Designing a minibinder against GrdX

The target is the GrdX protein from Synergistales, or possibly one domain of it: MKVISNNPLVIEKMENTFFVEGTPLDVLLEVRKHLGSGDRLVSMPLPANQRLFMNPYRSIVVDEHSAGLSMKSMQLLENAIERFRMQAFNRSSDAEKDFALMDLEQVLTVLKAM

The starting design is a 70-residue minibinder: SEDEKELKEQKEAYDKKVKEREKKDPDYEAFDFQEVLDEVMEFSDEDSLLRKTAIKVLIKFLKFNMKLLN

Computed backbone of the complex, before any changes:
Amino acid sequence: MKVISNNPLVIEKMENTFFVEGTPLDVLLEVRKHLGSGDRLVSMPLPANQRLFMNPYRSIVVDEHSAGLSMKSMQLLENAIERFRMQAFNRSSDAEKDFALMDLEQVLTVLKAM
Amino acid sequence: SEDEKELKEQKEAYDKKVKEREKKDPDYEAFDFQEVLDEVMEFSDEDSLLRKTAIKVLIKFLKFNMKLLN
């Protein structure tokens, strides 16, 4: 399993990570490149939060040794990219630490469910 | 499943708290978990791993967002 993430806590705590510097959209675009190489989604790229509670962090878990391109993974990812592009992005530094911790928790939840 | 049962319970609890918050603050914009739930159910139907992970994550998101309403 590989975790593609812009969250410093995820990068610090997890093995087999790919760090993406930037926004949640930058993470989704990087995931798209990895799916193009045959990786497969293990976690759903859930829609962006509402404008007032935008989480600046996104972490996606993929499986690196898939037997070929996954059209379902690619469709789910393209839907997430389109939805994110349609949202107004509002960052709040007041909750940044809580958002980073929640993003880490969701990654751990995904890996634990496997 | 037990996770699906818990998801329904947490979604209901969240919706209750949102209604209470909207009575106090009509301009409050809550995160729309119904849309996310519908996407999970539609796109995870044939992939049991994606469905399992998505449901568990949604339960966590609902609990987290309910704390923000307090």

The site includes the target's loop from Leu41 to Asn49 and nearby helices bearing Arg51, Leu76, Arg83 and the stretch from Met102 to Ala113. The starting binder meets it mainly through its third helix and the loop residues Phe31, Phe43 and Asp47. Nothing here was measured; all structures and binding effects are computed predictions. Each round changes the best design so far and is compared with it.

Round 1 changes leucine 50 to asparagine, and the binder is predicted to be greatly impaired in binding. Its Leu50, in the third helix, lies against the target's Leu41, Val42, Ser43 and Met44. Asparagine yields no reliable complex, probably because a polar amide suits this largely greasy patch poorly.

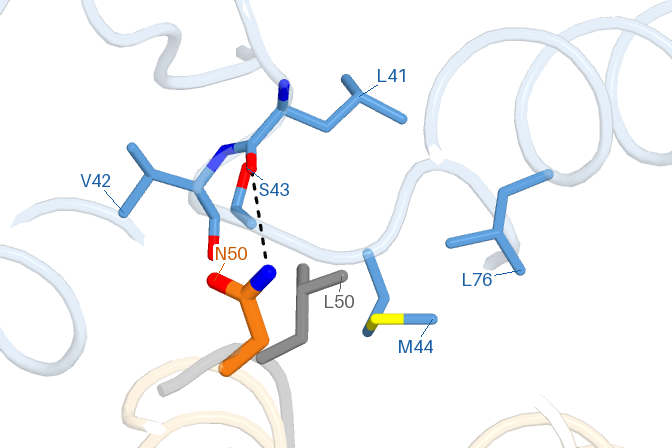
Leucine 50 to asparagine beside the target's Leu41 to Met44, with the old side chain gray, the new one orange and target residues blue. Each close-up shows one of several predicted models, with close polar atoms joined by dashes; the text goes by what most predictions agree on, which may be fewer bonds.

In round 2, the glutamate 29 to valine variant is modelled as a roughly equivalent binder. The loop glutamate has no lasting contact and valine only grazes the target's Gln50, so this side chain seems to matter little.

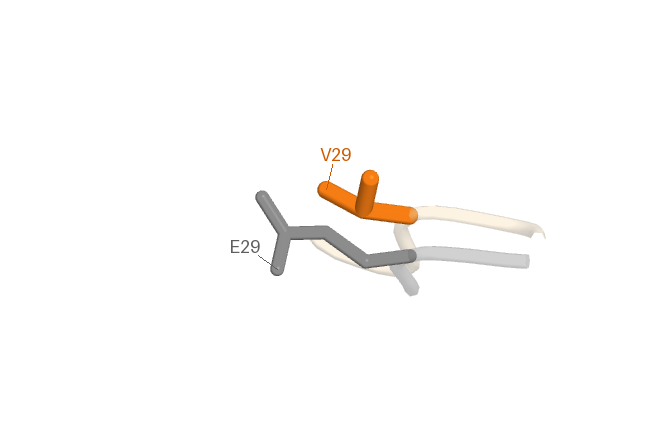
Glutamate 29 to valine, with the old binder overlaid on the new pose and no target residue close enough to draw.

Round 3 pairs leucine 49 to glutamate with leucine 50 to serine. Put simply, the binder is expected to stick far less tightly. Its Leu49 had brushed the target's Val42 and Met114, and now no dependable pose emerges. Losing Leu50 could be explanation enough, leaving the glutamate's effect unknown.

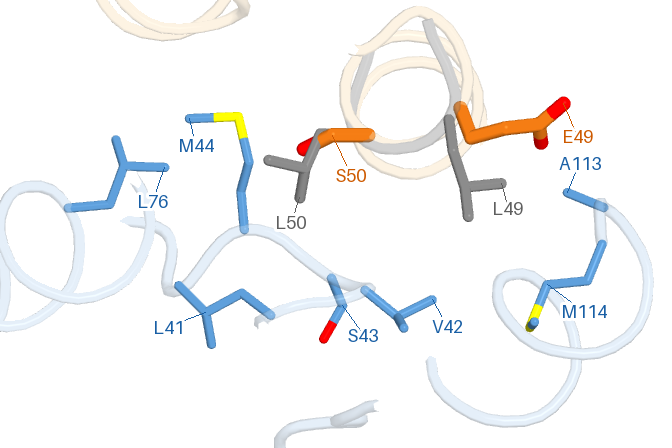
Leucine 49 to glutamate and leucine 50 to serine, overlaid on the earlier pose near the target's Leu41 to Met44 and Met114.

In round 4, valine 57 to tyrosine likely makes a looser binder. This third-helix valine rests on the target's Thr109, whereas tyrosine reaches Met44, Leu46 and Gln106. The pose shifts and the binder's Phe61 leaves the target's Met102 and Gln106, suggesting that the ring is too bulky.

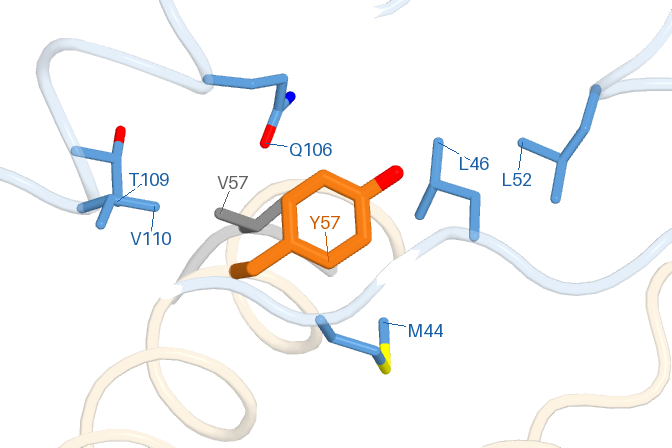
Valine 57 to tyrosine among the target's Met44, Leu46, Gln106 and Thr109.

Round 5 changes alanine 54 to lysine, and predicted binding is impaired. The alanine, also in the third helix, just reaches the target's Met44. Lysine presses against it, perhaps bringing charge into a nonpolar space, while the binder's Phe61 loses the target's Met102.

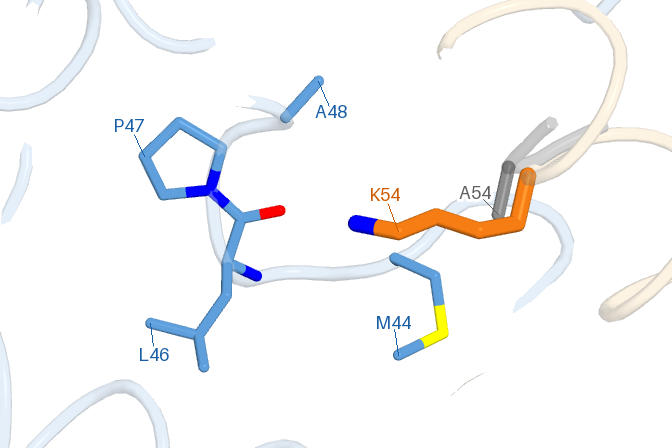
Alanine 54 to lysine beside the target's Met44 and Leu46.

In round 6, the leucine 58 to methionine variant is computed to bind about equally well. The leucine has no regular partner here, while methionine reaches the target's Ala48. That small hydrophobic contact apparently adds little.

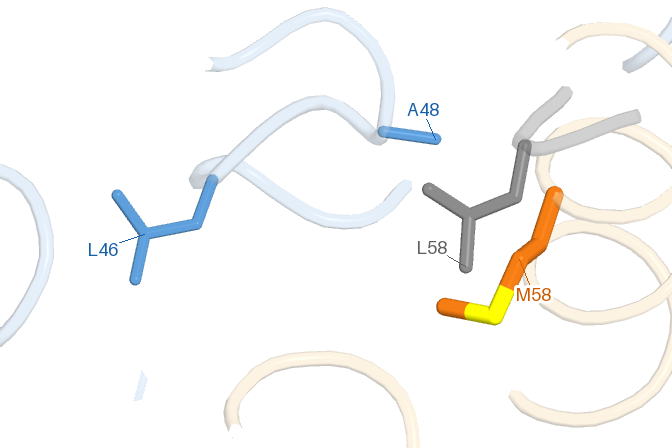
Leucine 58 to methionine near the target's Leu46 and Ala48.

Round 7, leucine 50 to phenylalanine, is expected to make the binder stick less tightly. The ring keeps leucine's partners and adds the target's Leu76, so the contacts do not explain the loss. The patch may favor leucine's shape as well as its hydrophobicity.

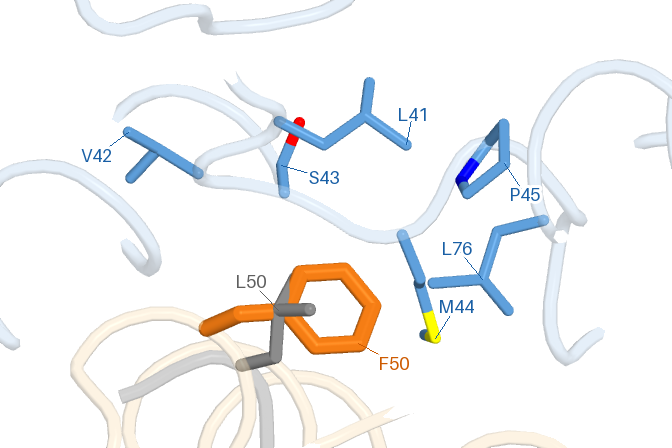
Leucine 50 to phenylalanine against the target's Leu41 to Met44 and Leu76.

In round 8, threonine 53 to tyrosine likely makes a much looser binder. From the third helix, threonine hydrogen-bonds to the backbone of the target's Val42 and sits against Val110. Tyrosine gives no trustworthy pose, presumably because it cannot fit the space or place its hydroxyl in the same spot.

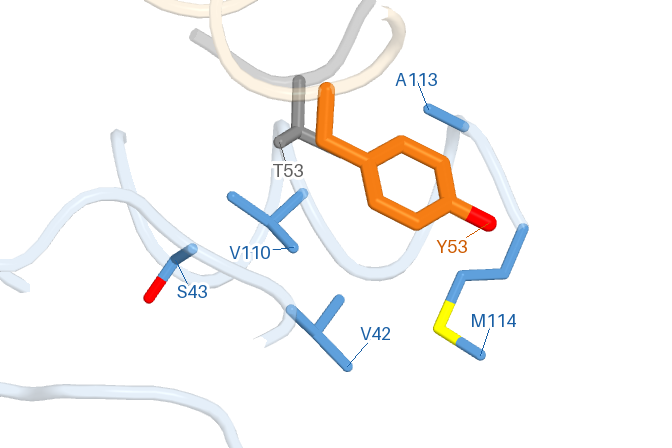
Threonine 53 to tyrosine near the target's Val42 and Val110.

Round 9 changes phenylalanine 31 to leucine, and predicted binding is greatly improved. In the binder's loop, phenylalanine touches the target's Asn49, while leucine touches both Asn49 and Arg51. The binder's Phe33 also gains the target's Ala48, and its Glu39 gains Met44 and Leu76. The smaller side chain may let the second helix settle closer. This becomes the best design so far.

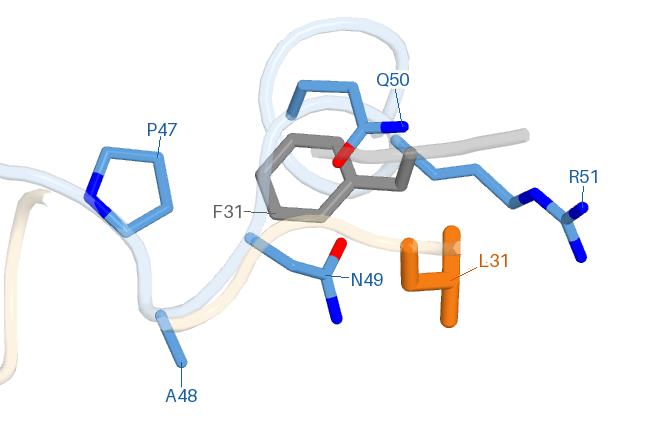
Phenylalanine 31 to leucine beside the target's Asn49 and Arg51.

Round 10 combines glutamate 35 to tryptophan with leucine 58 to aspartate, and the variant is modelled as a far weaker binder. The second-helix glutamate forms a salt bridge with the target's Arg83. Tryptophan gives this up to lie against Pro47, Asn49, Phe53 and Arg83. Aspartate hardly reaches the target's Ala48, which Leu58 covers in the best design so far. Either change could be responsible.

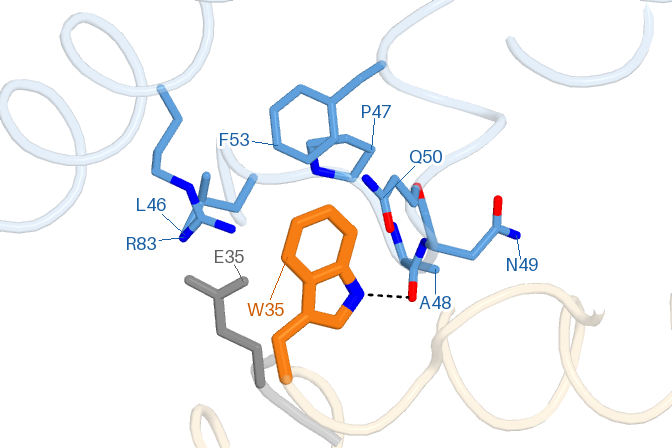
Glutamate 35 to tryptophan near the target's Pro47, Asn49, Phe53 and Arg83.

In round 11, phenylalanine 33 to alanine is expected to make the binder stick much less tightly. The second-helix ring covers the target's Ala48 and Asn49, whereas alanine only skims Ala48. Hydrogen bonds from the backbone of the binder's Ala30 and Asp32 to the target's Gln50 also vanish, so the ring may steady the adjoining loop.

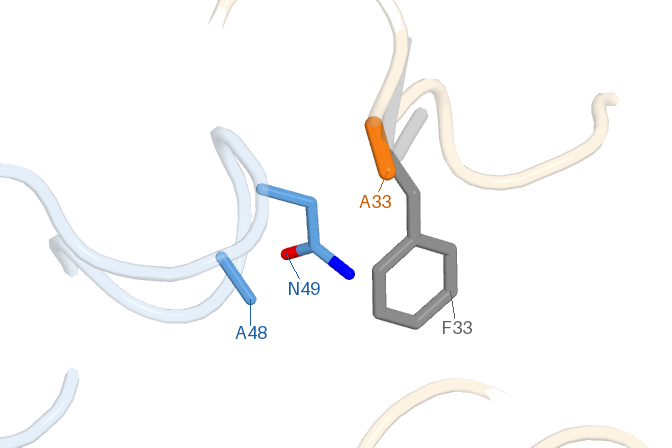
Phenylalanine 33 to alanine beside the target's Ala48 and Asn49.

In round 12, leucine 31 to serine with phenylalanine 33 to histidine likely makes a looser binder. Both new residues touch the target's Asn49, but position 31 loses Arg51 and position 33 loses Ala48. New backbone hydrogen bonds replace old ones nearby. Nonpolar side chains may fit better here, though the two effects cannot be separated.

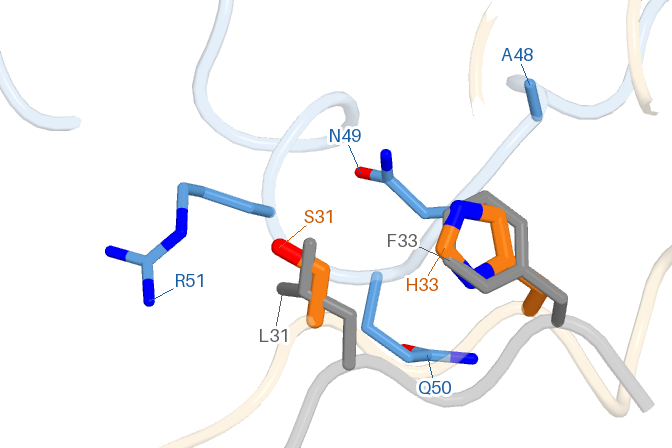
Leucine 31 to serine and phenylalanine 33 to histidine along the target's Ala48 to Arg51.

Round 13 changes lysine 60 to glutamine, and predicted binding is essentially unchanged. The third-helix lysine forms a salt bridge with the target's Glu105. Glutamine rests on Glu105 and hydrogen-bonds to Thr109, which plausibly compensates.

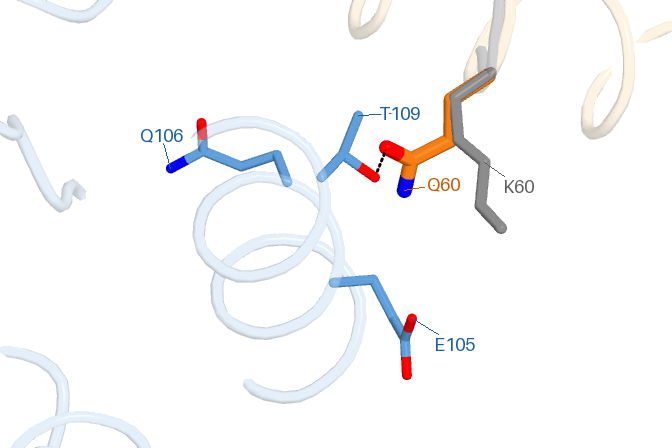
Lysine 60 to glutamine near the target's Glu105 and Thr109.

Round 14 joins glutamate 35 to tryptophan with leucine 50 to phenylalanine, and the variant is computed to be a weaker binder. Tryptophan again trades the salt bridge with the target's Arg83 for packing. Phenylalanine spreads onto the target's Met44, Pro45 and Leu76, while the binder's Glu39 loses Met44 and Leu76. Phenylalanine alone was unfavorable in round 7, so tryptophan's share is uncertain.

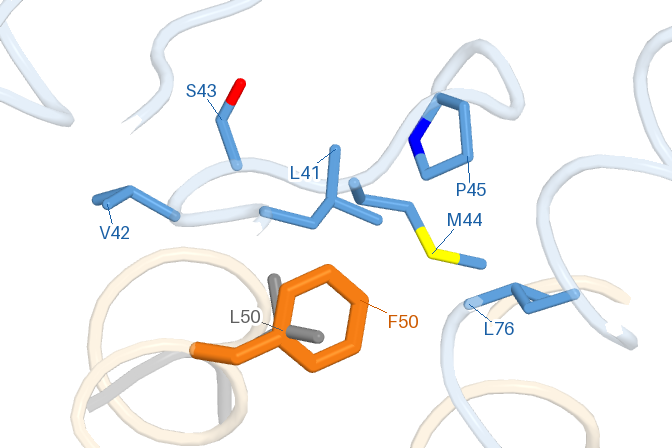
Leucine 50 to phenylalanine beside the target's Leu41 to Pro45 and Leu76.

Round 15 brings leucine 31 to alanine and valine 36 to threonine, and the binder is expected to stick more tightly. Alanine keeps contact with the target's Asn49 and Arg51. In the second helix, threonine retains valine's contact with the target's Ala48, adds Leu46 and hydrogen-bonds to the backbone of Pro47. The backbones of the binder's Glu29 and Asp32 gain bonds to the target's Arg51 and Gln50. Threonine's hydroxyl is a plausible contributor, but neither change is tested alone. Both carry forward into the new best design so far.

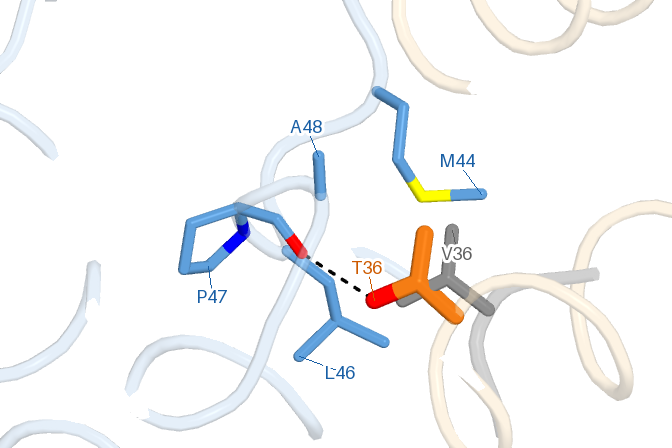
Valine 36 to threonine beside the target's Leu46, Pro47 and Ala48.

In round 16, phenylalanine 43 to tyrosine likely leaves the binder neither tighter nor looser. The loop phenylalanine nestles against the target's Met44, Lys72 and Leu76. With tyrosine, that packing gives way to a backbone hydrogen bond with Lys72, apparently an even trade.

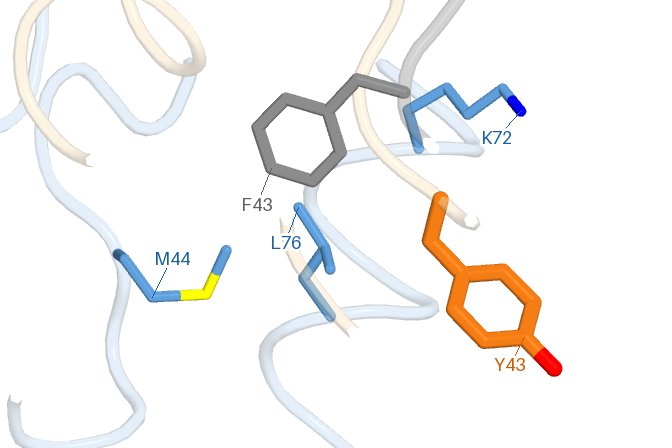
Phenylalanine 43 to tyrosine near the target's Met44, Lys72 and Leu76.

Round 17 changes glutamate 39 to phenylalanine and lysine 56 to glutamine, and predicted binding is about the same. The second-helix glutamate already lies against the target's Leu46 and Leu76, and phenylalanine adds Met44 and Asn79. Glutamine, like lysine, rests on the target's Ala113. Neither charge seems essential, although opposing effects could cancel.

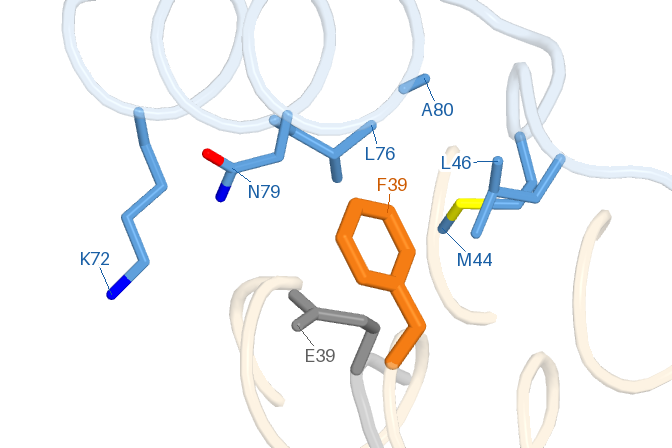
Glutamate 39 to phenylalanine among the target's Met44, Leu46, Leu76 and Asn79.

The best design overall comes from round 15. It differs from the start by phenylalanine 31 to alanine and valine 36 to threonine, and is predicted to bind far better, with a confidently modelled interface: SEDEKELKEQKEAYDKKVKEREKKDPDYEAADFQETLDEVMEFSDEDSLLRKTAIKVLIKFLKFNMKLLN

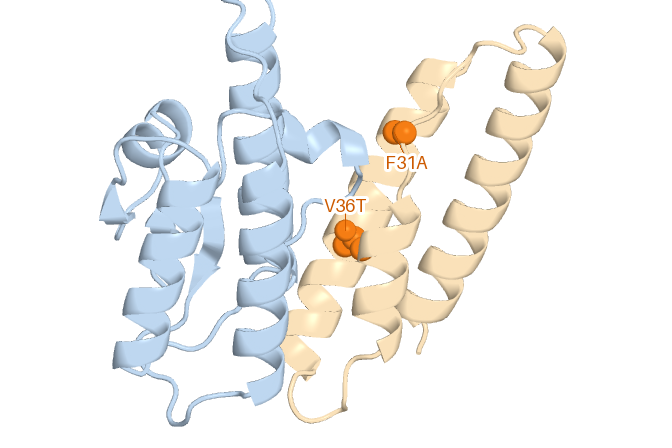
The final complex, with the target pale blue, the binder pale orange and the changed side chains as orange spheres.

The predictions favor a binder that fits closely along the target's Leu41 to Arg51. Its third helix does best with Leu50 on the greasy patch, Thr53 bonded to the target's Val42 backbone, and compact Ala54 and Val57. Farther along the site, the models favor the binder's Phe33 over the target's Ala48 and Asn49, and a nonpolar residue smaller than phenylalanine at 31. The best version pairs Ala31 with Thr36, which bonds to the target's Pro47 backbone, and keeps Glu35 opposite the target's Arg83. Binder positions 29, 43 and 60 tolerate the changes tried, as do 39 and 56 together, and 58 accepts methionine. The predictions argue against polar or aromatic residues at 50, tyrosine at 53 or 57, lysine at 54 and alanine at 33. Added bulk often touches more of the target without improving predicted binding.